Student: The site on this target, a macro domain-containing protein from an unclassified Candidatus Accumulibacter, has a loop arginine lying against the starting nanobody's framework tryptophan.

The target is: MKLLLHTDYADDLSLFEEYKTALPFDSEAEKCSALDVLLSAVKDPLSRLRAPAAMSYEDRRMLLHAALNILQPGFLKETEIEALNRLLQTELAEKKIVDVNDLVRNAKRAGSTLVSILHGDITKLRIDSIVNAANNQMLGCFQPLHKCIDNAIHTAAGVQLRDDCDAIMRRQGFPEPTGQAKITRAYNLPSKFVLHT

The nanobody starts as: EVQLVESGGGLVQAGGSLRLSCVASGITIRNSLLAWYRQPPGNERDWVATIFRKLTDYADSVKGRFTVSRDNAKNTLYLQMNSLEPEDTATYYCWDIFNQIWGQGTLVTVSS

A model of the two together, with the target as the first chain:
Amino acid sequence: MKLLLHTDYADDLSLFEEYKTALPFDSEAEKCSALDVLLSAVKDPLSRLRAPAAMSYEDRRMLLHAALNILQPGFLKETEIEALNRLLQTELAEKKIVDVNDLVRNAKRAGSTLVSILHGDITKLRIDSIVNAANNQMLGCFQPLHKCIDNAIHTAAGVQLRDDCDAIMRRQGFPEPTGQAKITRAYNLPSKFVLHT
Amino acid sequence: EVQLVESGGGLVQAGGSLRLSCVASGITIRNSLLAWYRQPPGNERDWVATIFRKLTDYADSVKGRFTVSRDNAKNTLYLQMNSLEPEDTATYYCWDIFNQIWGQGTLVTVSS
């Protein structure tokens, strides 16, 4: 067993291949249909899920959010992953994204590094990399609707992020030591990469 | 370490009322999808009620008589059962669907 470096897994996870984001849905009807498909997909693993019959879109979306927070790696089929990716891209298109280039005009120098302060949501930041405060298992926090950065990053990225983290940690064979980090693609986030530490 | 513990079951005459409690430990129920099921003697578990956030739903056989609720501060799920009928006799279980954990159950016996 050895501490993995990104060169040990980059090819297998397509780390440096451009991730082609899914196209947003064209209509509310398609968006609603995708949500229903995804909720149906999680029903059986949640053992006879009986959701309230008269749920609004918002409530169903929150239920999906909670279910995705607890799904094991590799759970969704490829068609379900595509539906999720389209849903996340549709939702992202409705959000205000901050570009890192807009931050540089207020940057301060610290040695050879430029530093800016942003008070905001890093899941809406277009930048090369963001840092995830992960636990040593690196699979997310597995708490439904928990408000922490780890949950927020996985939720916004989609399930492929957890799948990548799982593949890395299975190859490594032991928890991530304090002070170490792994890099993954960011999938549906506006950043290119996530550094998990 | 995750545990759901039901209480409040017992013997009650038809037409009476009873309130069941399900105390959770090791998890927080605020945002969970929670349900009550019941298992009549010699039968399978039947769905009774579900709660998610402020939304509730009920089996047709208990609508208007049973009310599910929760107290997030006490991390407790409740089932208020009114106008009880002998057919309501069962072991009642709470279930946290997202964490896939069942309680041990509490027996309710409704005498005619």

Numbering runs sequentially along each chain, without an antibody scheme. What surrounds that arginine?

Tutor: It is the target's R50, in a loop running from L46 past A51. Nearby are helical M62, L63, A66 and I70, and another loop carrying P144 and L145. All structures and outcomes here are predicted rather than measured. Each mutant is compared with the reference, the best design so far.

Student: What does L33F/F52N do to the nanobody?

Tutor: The model makes it much less likely to bind. Originally, L33 in CDR1 touches target L63, and F52 in CDR2 covers target M62 and L63. The mutant has no reliable placement. Trading a ring for a polar amide on this greasy patch may hurt, as may crowding at 33.

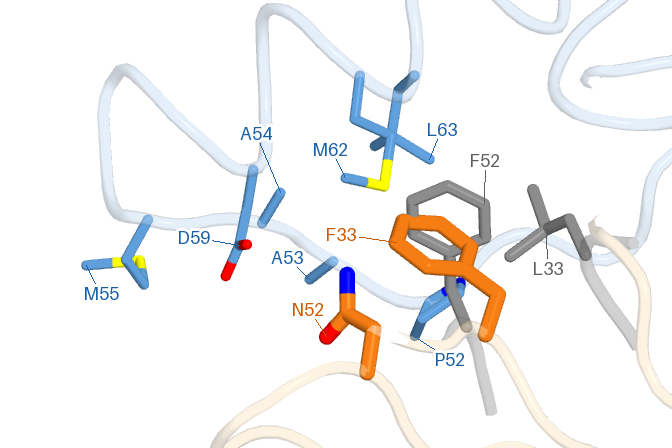
F52N and L33F near target M62 and L63, with old side chains gray, new ones orange and target residues blue. Only one of the repeated predictions is pictured each time, with dashes for its possible hydrogen bonds; the text follows the consensus of the predictions, so the two can differ.

Student: And T50S/D57N, both in CDR2?

Tutor: Binding is predicted to be less likely. Binder T50 and D57 start out hydrogen-bonded to the target backbone at R50 and A53, respectively. The replacements could still make such bonds, but the model cannot settle their position, so the cause is unclear.

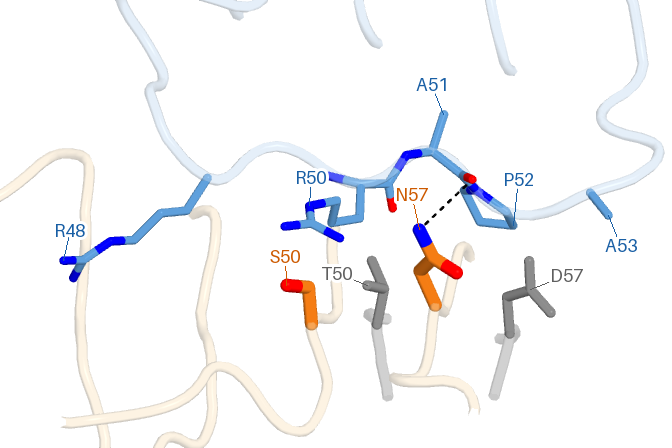
D57N and T50S beside target R50, P52 and A53.

Student: What about F52E/D57I?

Tutor: It is far less likely to bind, by the model, and finds no dependable pose. Glutamate would bring charge to the target's hydrophobic M62 and L63, while isoleucine cannot reproduce aspartate's hydrogen bond. Either could matter.

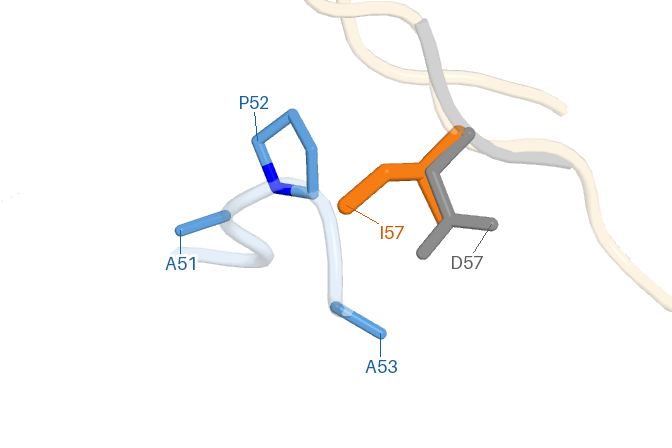
D57I laid onto the earlier pose, near target A51, P52 and A53.

Student: How does L33N/T56V fare?

Tutor: The model rates it less likely to bind, with an uncertain placement. Binder T56, in CDR2, only grazes target P52, so replacing the leucine against target L63 with a polar residue is the likelier, though unproven, cause.

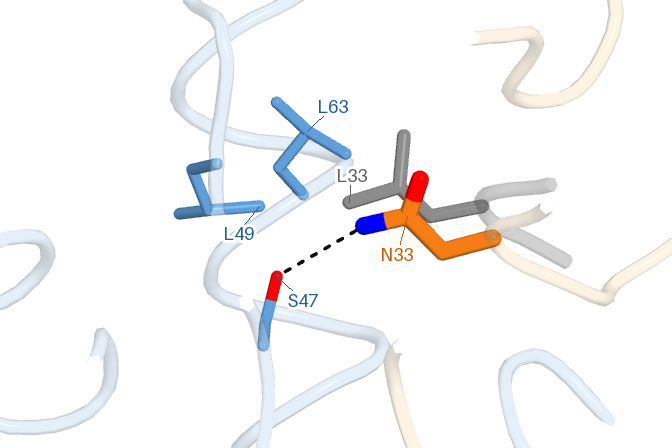
L33N with target S47, L49 and L63.

Student: What happens with L55F/Q100K?

Tutor: This mutant is more likely to bind, by the model, and becomes the reference. In CDR2, L55 lies against target P52, M55 and D59, whereas F55 rests on A54 and M55, a plausibly better setting for a hydrophobic group. Binder D57 loses its packing on P52. Position 100, in CDR3, only brushes the target either way, though its contribution is not isolated.

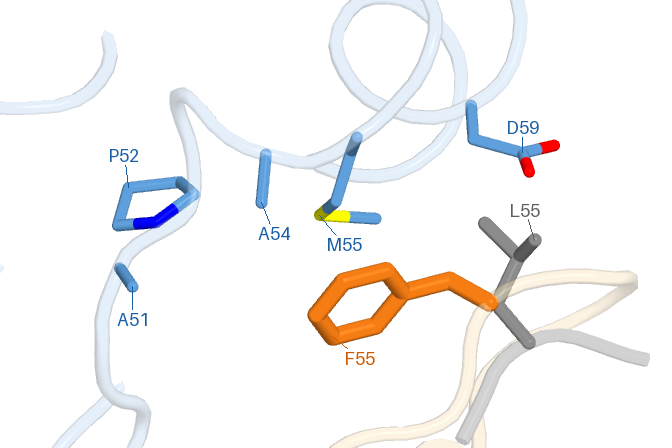
L55F near target P52, A54, M55 and D59.

Student: And R53A/D57E, in CDR2?

Tutor: Predicted binding becomes much less likely. In this reference, binder R53 packs on target D59 and M62 and forms a salt bridge with D59, while D57 hardly reaches the target. Alanine cannot keep that bridge, which may explain why no firm pose emerges.

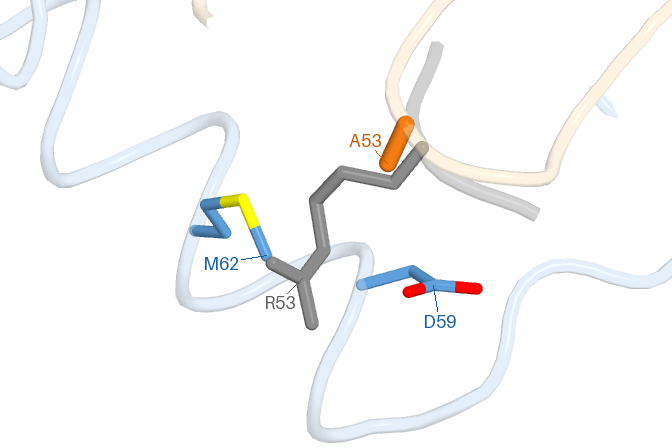
R53A beside target D59 and M62.

Student: What about T28I/I97E?

Tutor: The model finds it more likely to bind, so both mutations carry forward. Position 28, in CDR1, makes no lasting contact either way. In CDR3, I97 packs on target L46, while E97 merely skims D44 and S47. These contacts do not explain the gain.

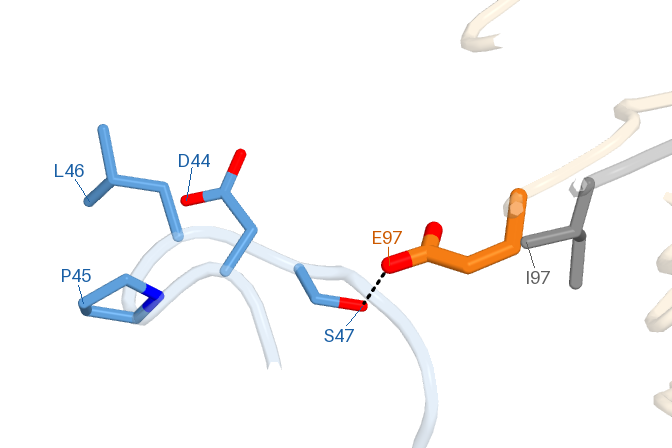
I97E near target D44, L46 and S47.

Student: What does R53A/D57E do on this reference?

Tutor: Here it is more likely to bind, by the model, and becomes the reference. Binder R53 now only packs on target M62, so alanine, which scarcely touches it, may sacrifice less. Where D57 grazes target A51, the longer E57 hydrogen-bonds to the backbone of R50 and A51 and packs on R50. Binder E97 also gains a bond to the target's R48 backbone. The same pair thus fares differently on a different background.

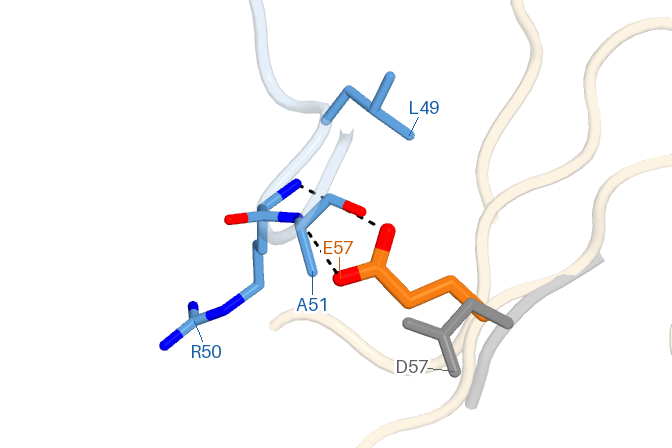
D57E alongside target L49, R50 and A51.

Student: And K54T/F98L?

Tutor: Binding is less likely, according to the model. In CDR2, T54 keeps the lysine's backbone hydrogen bond to target D59 and adds another. In CDR3, however, F98 spans target L63, A66, I70 and P144, while leucine reaches only I70 and P144. The lost coverage probably outweighs the new bond.

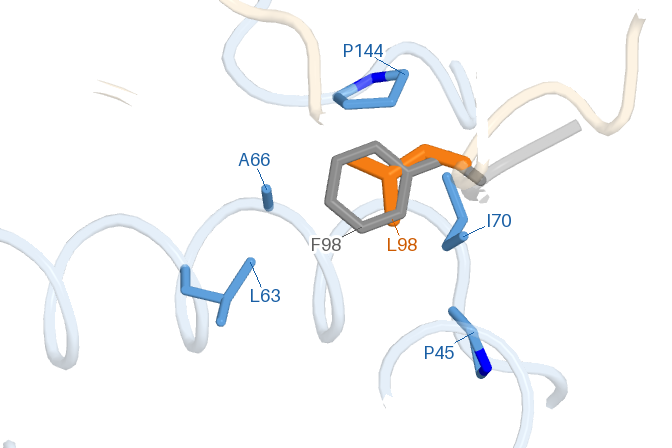
F98L among target L63, A66, I70 and P144.

Student: How about N31M/F52M?

Tutor: The model judges it far less likely to bind and cannot place it confidently. Binder N31, in CDR1, normally leans on target L145, and F52 on M55, M62 and L63. Methionine is hydrophobic but flexible, so the flat ring may matter, though 31 changes too.

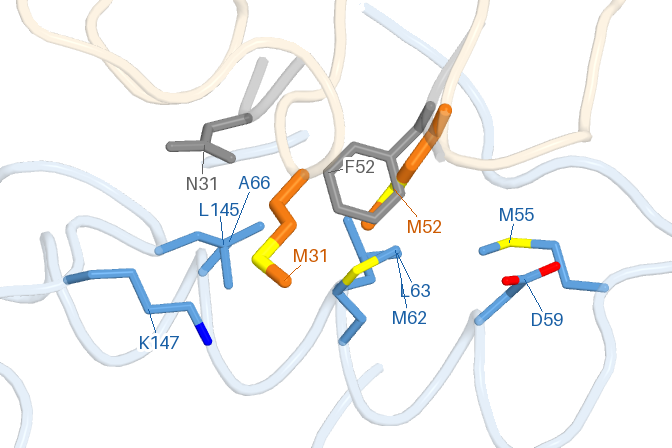
F52M and N31M near target M55, M62, L63 and L145.

Student: What comes of N31S/F55D?

Tutor: It is much less likely to bind, by the model. Binder S31 still meets target L145. But D55 gives up the ring's contacts with target L49 and A54 and sits close to D59, where like charges probably repel. Hydrogen bonds from binder Y37 to target R48, and from E57 to R50, also disappear.

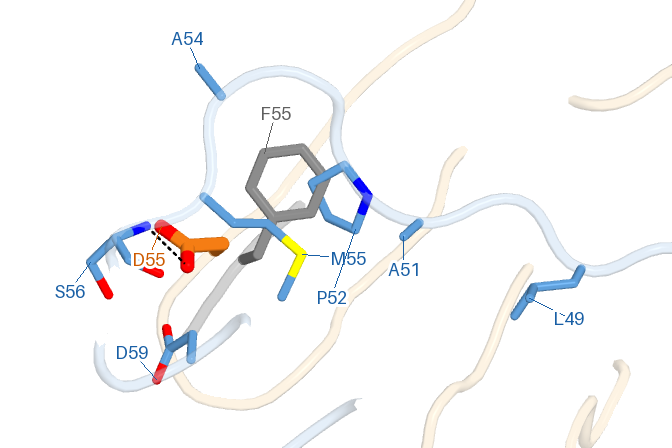
F55D near target L49, A54, M55 and D59.

Student: And A53L/E57D?

Tutor: By the model, this one is less likely to bind. Binder L53 adds packing on target M62 and L145, but D57 only grazes R50, and Y37 loses its bond to target R48. In this pose, aspartate seems too short for glutamate's backbone hydrogen bonds.

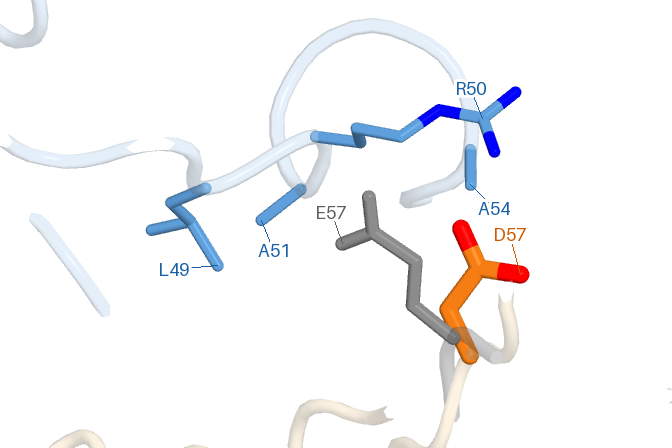
E57D beside target R50 and A51.

Student: What about N31V/L33Y?

Tutor: The predicted chance of binding falls sharply. Binder V31 stays on target L145. Where L33 hardly touches target L63, tyrosine packs on L49, R50 and L63 and bonds to R50's backbone. Yet binder E57 loses its hold on R50, and Y37 its bond to R48, so the bulky ring may displace better interactions.

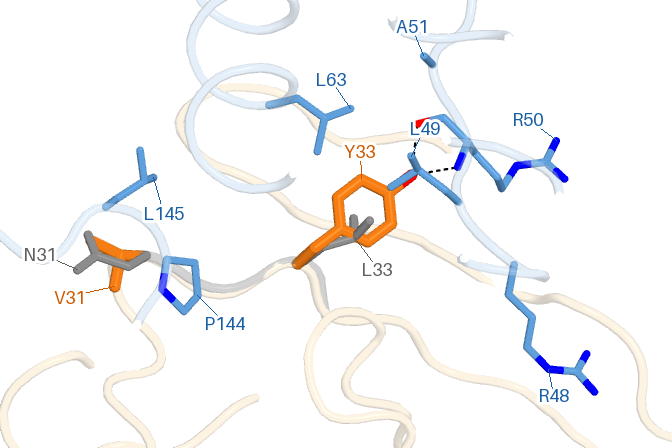
L33Y and N31V near target L49, R50, L63 and L145.

Student: How does N31M/F98I compare?

Tutor: It is far less likely to bind, by the model. Binder M31 only skims the target loop around L145, and I98 keeps I70 and P144 but loses L63 and A66. The nanobody shifts, taking framework Y37 off target R48 and W47 off R50. As with leucine, a smaller side chain at 98 seems to underfill the patch.

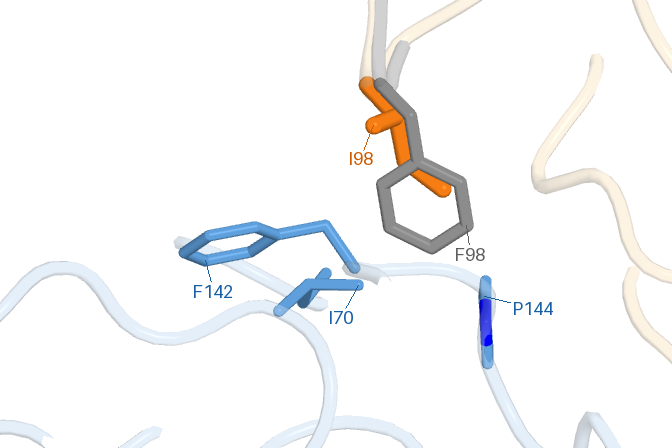
F98I near target I70, F142 and P144, with the old binder laid onto the new pose.

Student: And F52Q/K54A?

Tutor: The model considers binding much less likely and offers no trustworthy pose. Binder K54 bonds to target D59 through its backbone, which alanine retains. Suspicion therefore falls on polar glutamine replacing the ring against target M55, M62 and L63.

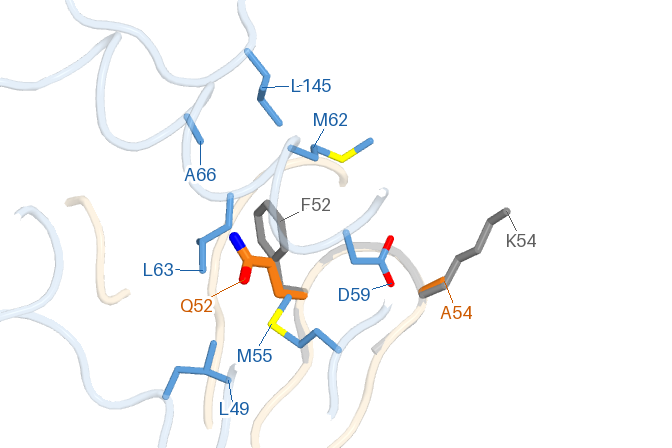
F52Q and K54A laid onto the earlier pose, near target M55, D59, M62 and L63.

Student: What does N31V/E97Q do?

Tutor: It leaves the nanobody far less likely to bind, by the model, with its position unresolved. The reference's E97 packs on target L46 and R48 and hydrogen-bonds to the backbone of S47 and R48. A neutral amide may hold that backbone less well than a carboxylate, but valine at 31 could contribute.

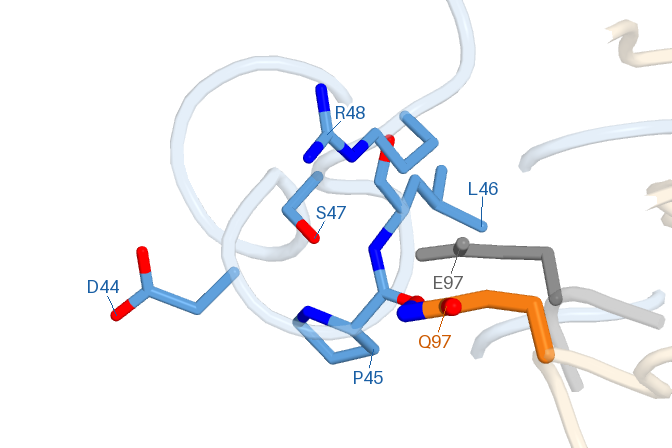
E97Q beside target L46, S47 and R48.

Student: How about F55L/E97N?

Tutor: Binding is much less likely in the prediction. Binder L55 touches target M55 and D59, losing L49 and A54. The shorter N97 rests on target D44 without glutamate's backbone bonds, and binder Y37 moves from R48 to L46. Both losses plausibly count.

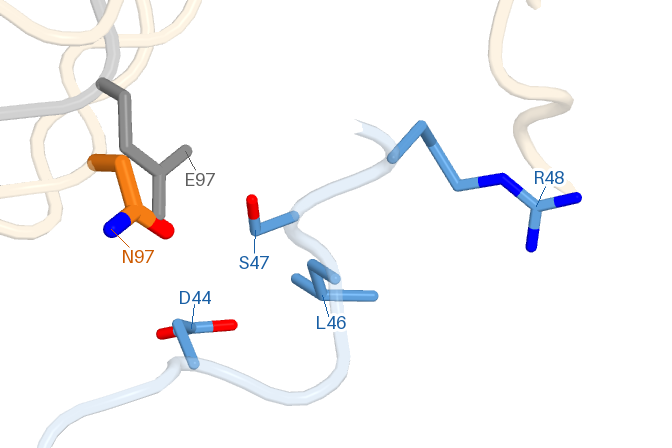
E97N near target D44, S47 and R48.

Student: And N31D/E57M?

Tutor: The model calls it far less likely to bind, and no convincing pose appears. Methionine cannot replace glutamate's hydrogen bonds to the target's R50 and A51 backbone, and aspartate would put charge beside hydrophobic target L145.

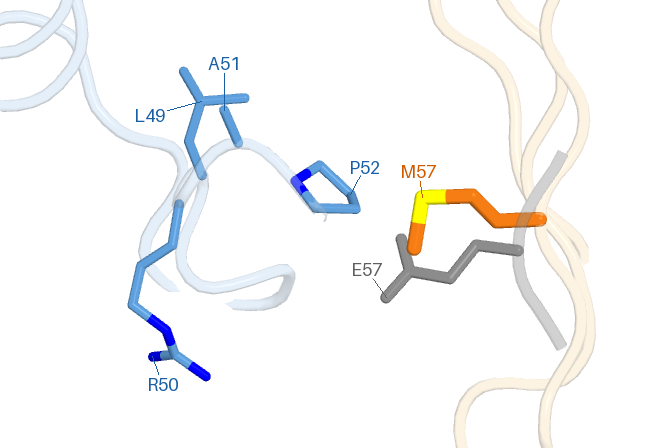
E57M next to target R50 and A51.

Student: Which design comes out best overall?

Tutor: The one carrying T28I/R53A/L55F/D57E/I97E/Q100K. By the model, it is far more likely to bind than the start, and its interface is confidently predicted.

Its sequence is: EVQLVESGGGLVQAGGSLRLSCVASGIIIRNSLLAWYRQPPGNERDWVATIFAKFTEYADSVKGRFTVSRDNAKNTLYLQMNSLEPEDTATYYCWDEFNKIWGQGTLVTVSS

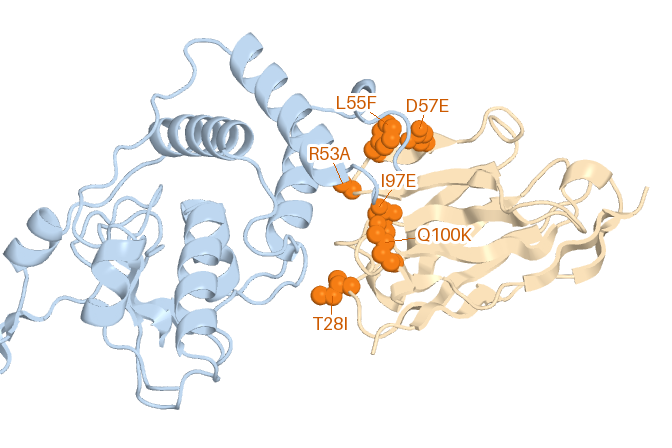
The final complex, with the target pale blue, the binder pale orange and side chains that differ from the start as orange spheres.

Student: So what does this target want from a binder?

Tutor: The predictions favor phenylalanines on its hydrophobic surface: binder F52 on target M55, M62 and L63, F55 on L49, A54 and M55, and F98 on L63, A66, I70 and P144. They also favor glutamates long enough to reach the loop's backbone, with E57 at target R50 and A51, and E97 at S47 and R48. Binder Y37 and W95 flank target R48, W47 lies on R50, and N31 touches L145.

They disfavor replacing those phenylalanines, especially with an acid near target D59, shortening or neutralizing the glutamates, and putting a bulky ring at binder position 33. Since every mutation comes paired with another, these individual roles remain inferences.